Engineer: What sort of surface does the binder cover on the bacterial regulatory protein GemA? Here are the sequences.

Target: MQGSQGKDFARKKDLAIIHAAKKRMGLDDESYRDLLEGVTSKGGTKQGKRSAADLTASERQAVIAEMERLGGQTAPRLKGKRIQPADERAPLLSKVYALLYHLDLSIEYALGILKQMFKDKAPARLEWANSSQLHKLVAALEYHKKRSAAKQ

Starting binder: NNKEEIRKELMEMIGFIPQLIRMAQEIVRSPGLDLEKLRETLEILEYAMIAAEYLIERLEREEAQ

Analyst: It is a mostly helical patch near the target's N-terminus, rich in lysine and arginine, and the binder is a 65-residue minibinder with two helices. Every structure and outcome here is computed, with binding judged from predicted interfaces rather than measured. The starting binder is our first working design, and its placement on GemA is uncertain.

Engineer: Is binding impaired by M13T+Y47I in the binder?

Analyst: Yes, it is predicted to be impaired. The first helix trades a flexible methionine for a short threonine, and the second trades an aromatic ring for a branched aliphatic group. Neither design docks convincingly, and the two mutations' effects can't be separated.

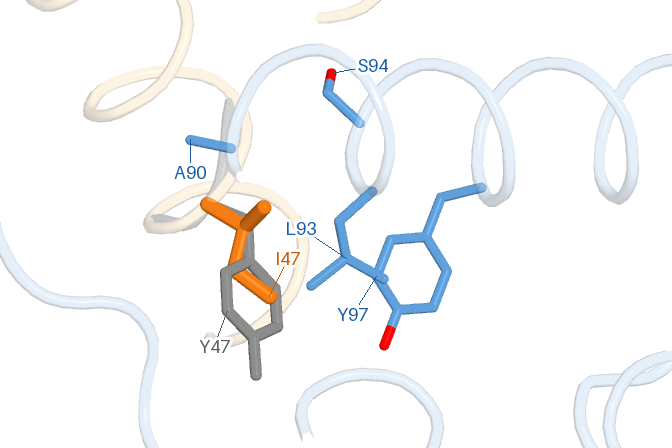
Y47I near target A90, L93, S94 and Y97, with the old binder laid onto the new pose; close-ups show old side chains gray, new ones orange and target residues blue. The close-ups each come from a single predicted structure, whose polar contacts are dashed; only those that persist from model to model count as bonds in the text.

Engineer: Tell me whether E9L+E12D affects binding.

Analyst: It seems to: modelled binding weakens. One glutamate in the first helix becomes hydrophobic, while the other keeps its charge on a shorter arm. The placement stays uncertain, so contacts offer no explanation.

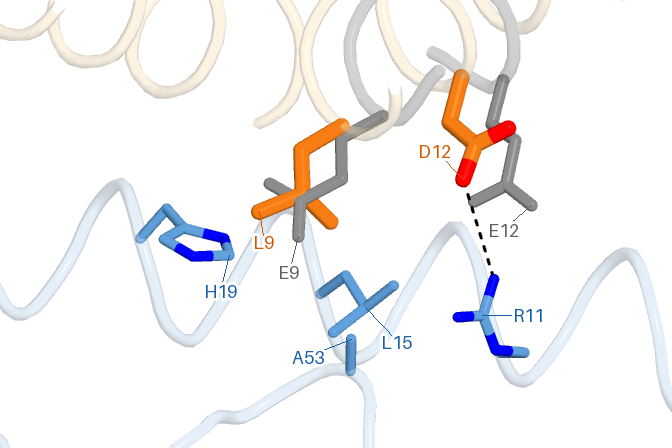
E9L+E12D, with target R11, L15, H19 and A53.

Engineer: How does E12K+R61S compare with the working design?

Analyst: It falls short in predicted affinity. The mutant reverses a charge in the first helix and removes an arginine from the second. A new lysine might be unwelcome beside such a basic surface, but neither mutation is tested alone and the pose is unreliable.

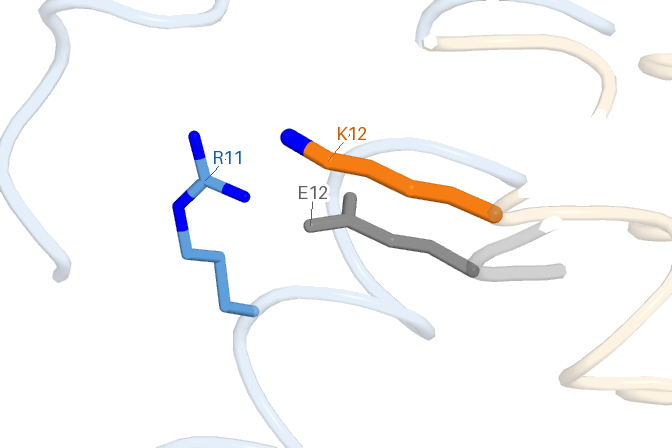
E12K, with target R11.

Engineer: Does A51V push affinity up or down?

Analyst: Down, by the prediction. Valine adds branched bulk to the second helix and suits helices less well than alanine. Either could matter, though no dependable pose shows which.

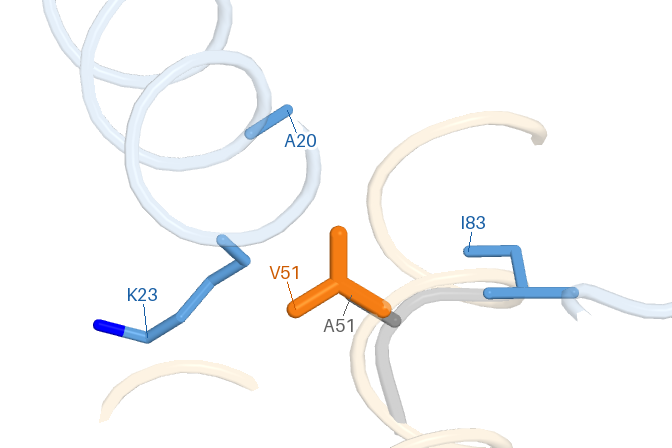
A51V near target A20, K23 and I83, with the old binder laid onto the new pose.

Engineer: Does I50Q impair binding?

Analyst: Yes, the prediction is for weaker binding. A polar amide replaces a hydrocarbon side chain in the second helix. That hints at a use for nonpolar surface here, although the binder still has no settled position.

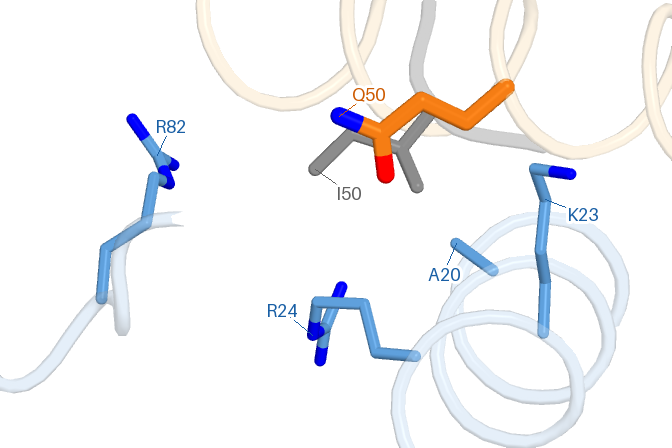
I50Q, with target A20, K23, R24 and R82.

Engineer: Does L55I have any effect?

Analyst: It doesn't appear to change computed binding. This second-helix residue keeps its size and hydrophobicity, with only the branch point moving. Docking remains unresolved.

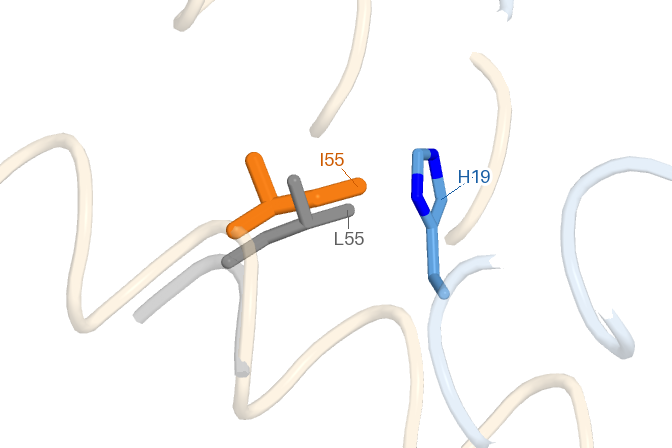
L55I, with target H19.

Engineer: How does E9Q measure up against the working design?

Analyst: It matches it closely in expected affinity. Glutamine drops the charge while keeping glutamate's length and an ability to hydrogen bond. With both poses doubtful, this is only weak evidence that the charge is dispensable.

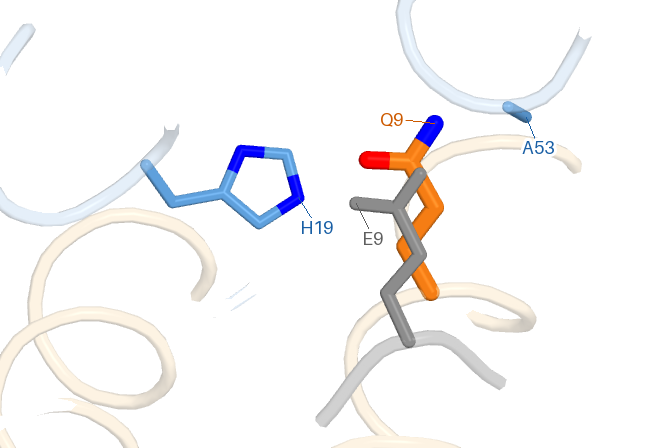
E9Q, with target H19 and A53.

Engineer: Which way does E9N+F16A move affinity?

Analyst: Down, in the model. Both first-helix side chains shrink, and the binder loses a large aromatic group. That could cost hydrophobic contact, but there is no trustworthy pose and no way to divide the blame.

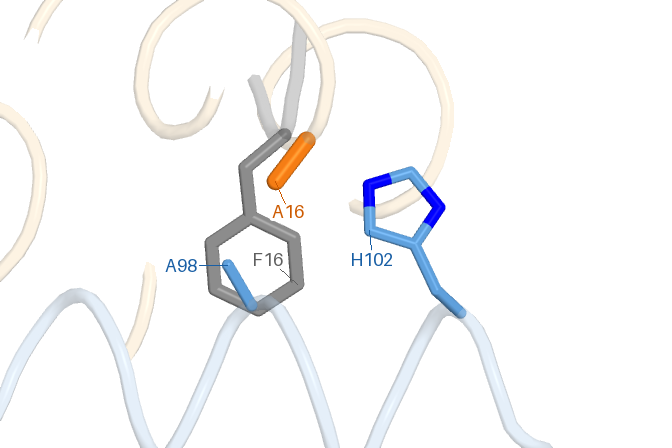
F16A near target A98 and H102, with the old binder laid onto the new pose.

Engineer: Is binding hurt by Q19K?

Analyst: Yes, predicted binding suffers. A neutral amide in the first helix becomes positively charged. Repulsion from the basic target is plausible, though the placement is too uncertain to confirm it. The starting binder remains the working design.

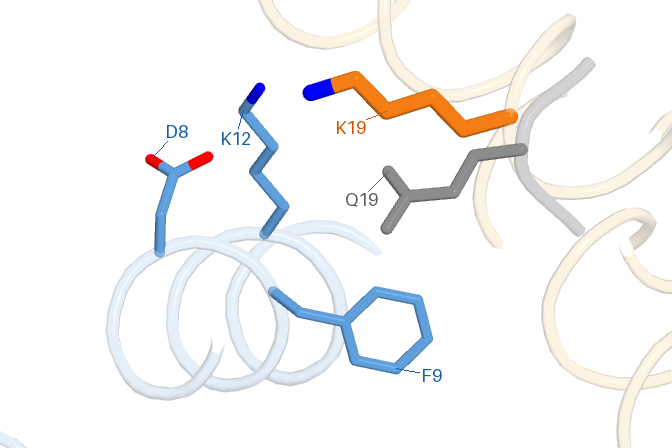
Q19K, with target D8, F9 and K12.

Engineer: Tell me whether Y47N makes a difference.

Analyst: It seems to: predicted binding improves, and a definite pose emerges. Binder N47, in the second helix, rests against target A16 and A20 and hydrogen bonds to target R24. I infer that a compact polar residue can fit over those alanines and engage the arginine. The earlier isoleucine could form no such bond, though it came with another mutation. Y47N joins the working design.

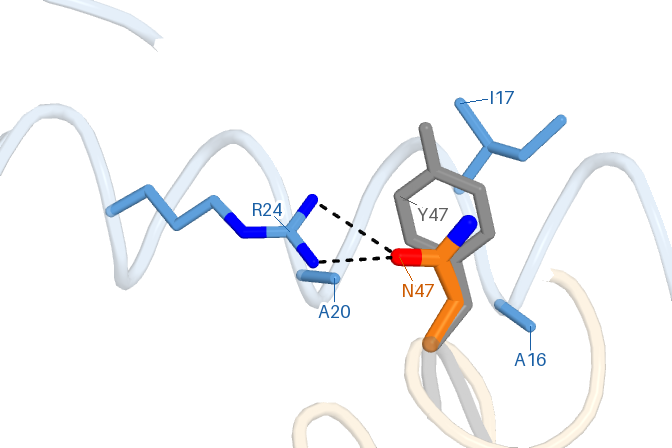
Y47N near target A16, I17, A20 and R24, with the old binder laid onto the new pose.

Engineer: How does Y54S compare with that new working design?

Analyst: It outperforms it by a large margin in the prediction. The second-helix tyrosine lies against target H19, K22 and K23, whereas serine touches only K23. Elsewhere, binder E9 gains contact with target A53 and binder L55 with target H19, although binder R61 comes near the similarly charged target K22. The ring may have been propping the helices away from the target, so a residue with more contacts need not fit better. Y54S is carried forward.

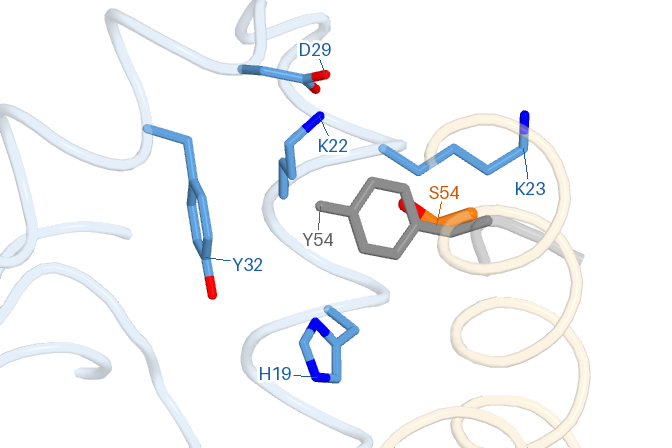
Y54S, with target H19, K22, K23, D29 and Y32.

Engineer: Does A51G+R58M raise or lower affinity?

Analyst: It raises modelled affinity. In the second helix, binder R58 sits close to target R33, positive against positive, while methionine instead nestles against target K22, D29 and Y32. Binder A51 contacts target A16 and H19, while glycine only grazes H19 and A20. The first helix adjusts too: binder M13 leaves target K12 for L15 and H19, and binder Q19 gains a hydrogen bond to target K12. Relieved repulsion and closer seating are both plausible, but neither mutation can take sole credit. Both are kept.

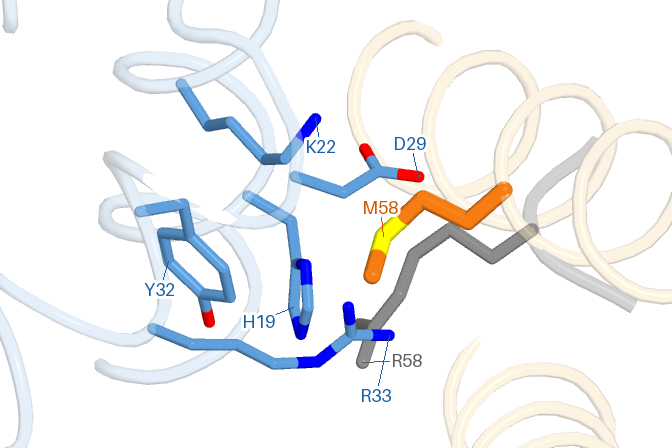
R58M, with target H19, K22, D29, Y32 and R33.

Engineer: Is binding impaired by M23K?

Analyst: No, it is predicted to be preserved. Both residues at this first-helix position lean on target F9, and lysine's hydrocarbon stem can probably stand in for methionine. With no gain, M23 stays.

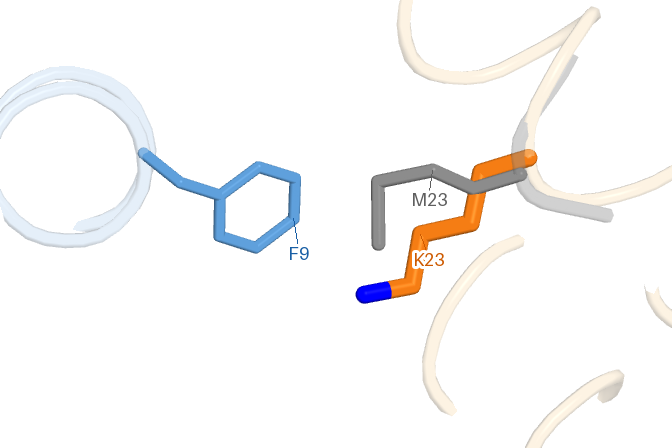
M23K, with target F9.

Engineer: Does I44T affect binding?

Analyst: Not appreciably, according to the model. Isoleucine in the second helix touches target F9 and K13, and threonine keeps only K13. This particular contact with F9 looks expendable, perhaps because other binder residues cover the ring. The working design retains I44.

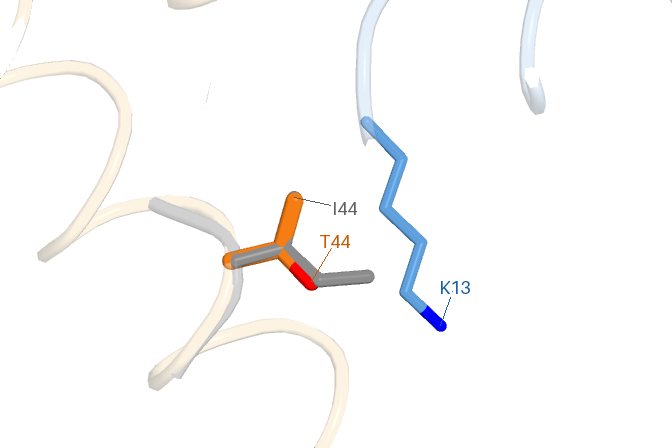
I44T, with target K13.

Engineer: Where does N2Y stand against the working design?

Analyst: About level in predicted affinity. At the start of the first helix, asparagine just brushes target R33, while tyrosine lies against it and hydrogen bonds to target R50. The contacts don't explain the lack of benefit, and the mutation isn't adopted.

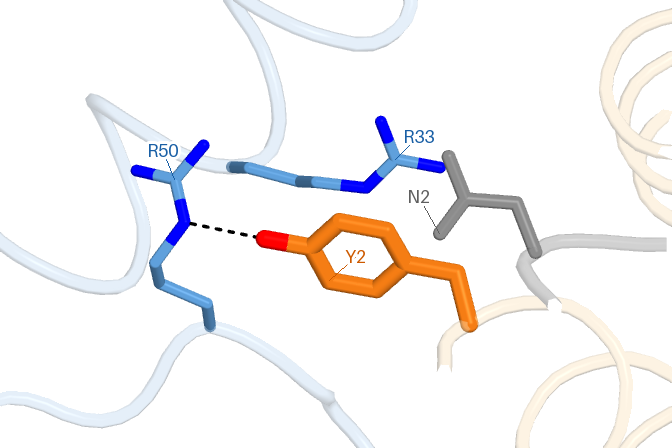
N2Y, with target R33 and R50.

Engineer: Does I50F send affinity up or down?

Analyst: Down, as computed. Binder I50 fits against target A20 and K23. Phenylalanine keeps A20 but exchanges K23 for R24, the partner of binder N47. Since glutamine also loses ground in the starting background, this position seems to prefer a medium aliphatic side chain over either a polar one or a ring.

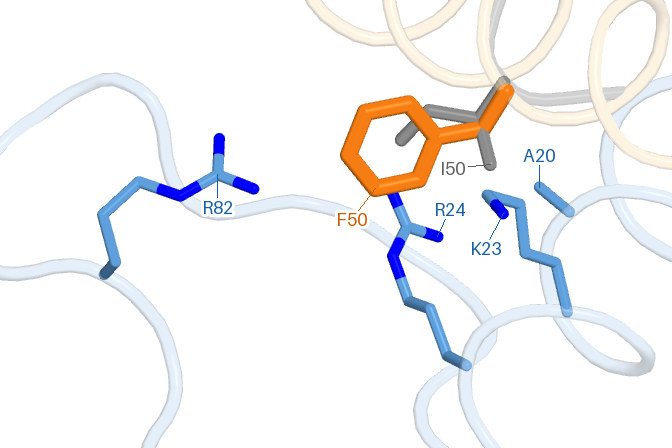
I50F, with target A20, K23, R24 and R82.

Engineer: Does M58F weaken binding?

Analyst: Yes, it is expected to. Like methionine, phenylalanine touches target D29 and Y32, but it loses K22 and meets R33 instead. Methionine may suit the site by being both flexible and neutral, since the ring is rigid and the original arginine is charged. M58 stays.

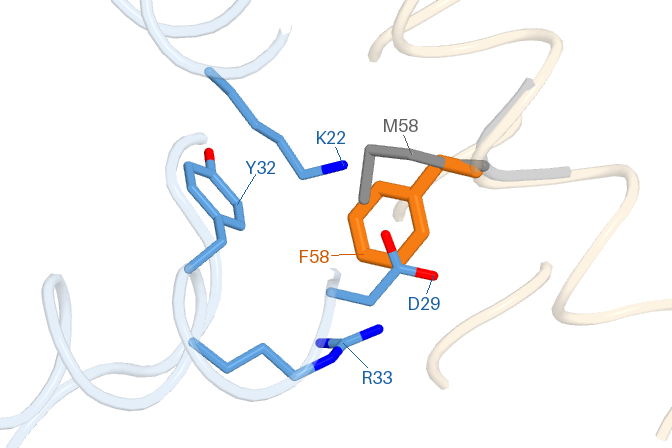
M58F, with target K22, D29, Y32 and R33.

Engineer: Tell me whether E12F+E62Y alters binding.

Analyst: It seems to: predicted binding weakens sharply. Binder E12 forms a salt bridge with target R11 and touches K12, whereas phenylalanine merely rests on R11. On the second helix, binder E62 pairs with target R33, while tyrosine finds no lasting partner. Losing these charge pairs is the likely cause, though each mutation's share is unknown. Both glutamates stay.

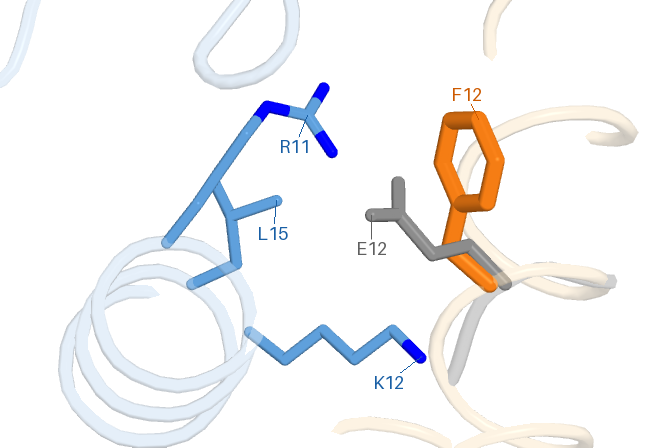
E12F, with target R11, K12 and L15.

Engineer: How does E43K+G51A compare with the working design?

Analyst: It matches it closely in computed affinity. Binder E43, in the second helix, touches target P76, while lysine makes no steady contact. Alanine regains target A16 and H19. Binder M13 returns from target L15 and H19 to K12, binder Q19 loses its hydrogen bond, and binder K8 approaches the positive target R11.

Position 51 therefore seems to influence how the first helix sits. The tie suggests that glycine isn't essential and that R58M may account for much of the earlier gain, but E43K could be masking an effect. The working design is unchanged.

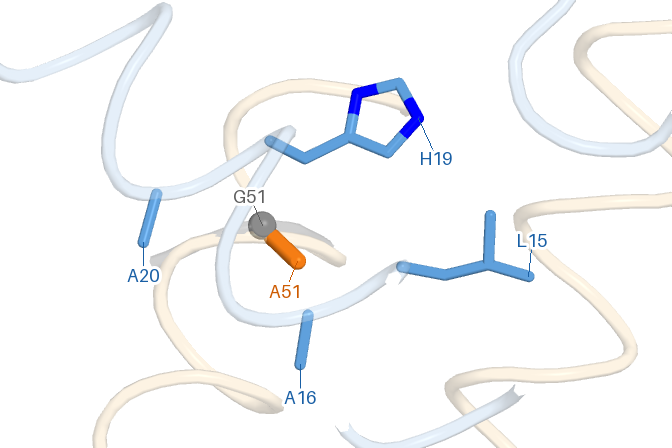
G51A, with target L15, A16, H19 and A20.

Engineer: Which design is best overall?

Analyst: The one carrying Y47N+A51G+Y54S+R58M, all in the second helix. Its predicted binding is far better than the starting binder's, and its interface is modelled with confidence.

Final binder: NNKEEIRKELMEMIGFIPQLIRMAQEIVRSPGLDLEKLRETLEILENAMIGAESLIEMLEREEAQ

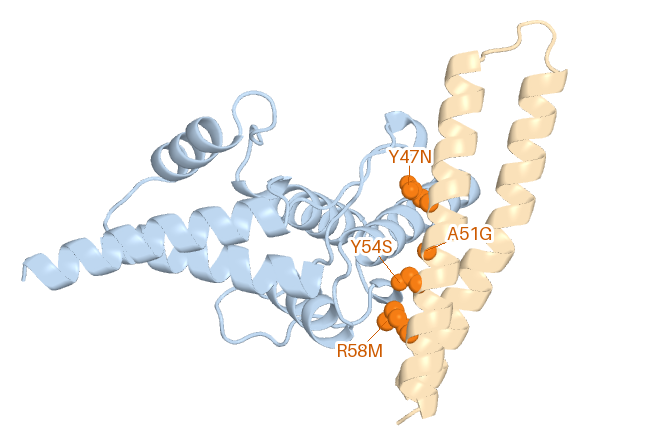
The whole final complex, with the target pale blue, the binder pale orange and side chains that differ from the start as orange spheres.

Engineer: So what does this target want from a binder?

Analyst: The predictions favor compact side chains facing the target helix that runs through A16, H19, A20 and K23. That means asparagine at binder position 47 to reach target R24, serine at 54, and glycine or alanine at 51. They also favor aliphatic isoleucine at binder position 50 and flexible methionine at 58, against target K22, D29 and Y32.

On the binder's first helix, M13 covers target L15, A16 and H19, while F16, L20 and M23 gather around target F9. Binder E9 and Q19 hydrogen bond to target H19 and K12, respectively. Around this core, acidic residues complement the basic surface: binder E12 pairs with target R11, E40 with K13, E57 with K23 and E62 with R33. Many of these roles rest on the modelled structure rather than on isolated mutations.

The predictions argue against aromatic rings at binder positions 47, 50, 54 and 58, glutamine at 50, valine at 51, lysine at 19, and giving up E12 and E62 together. Binder positions 2, 23 and 44 look more forgiving. Overall, they favor a close fit at the center, with acidic partners for the surrounding lysines and arginines.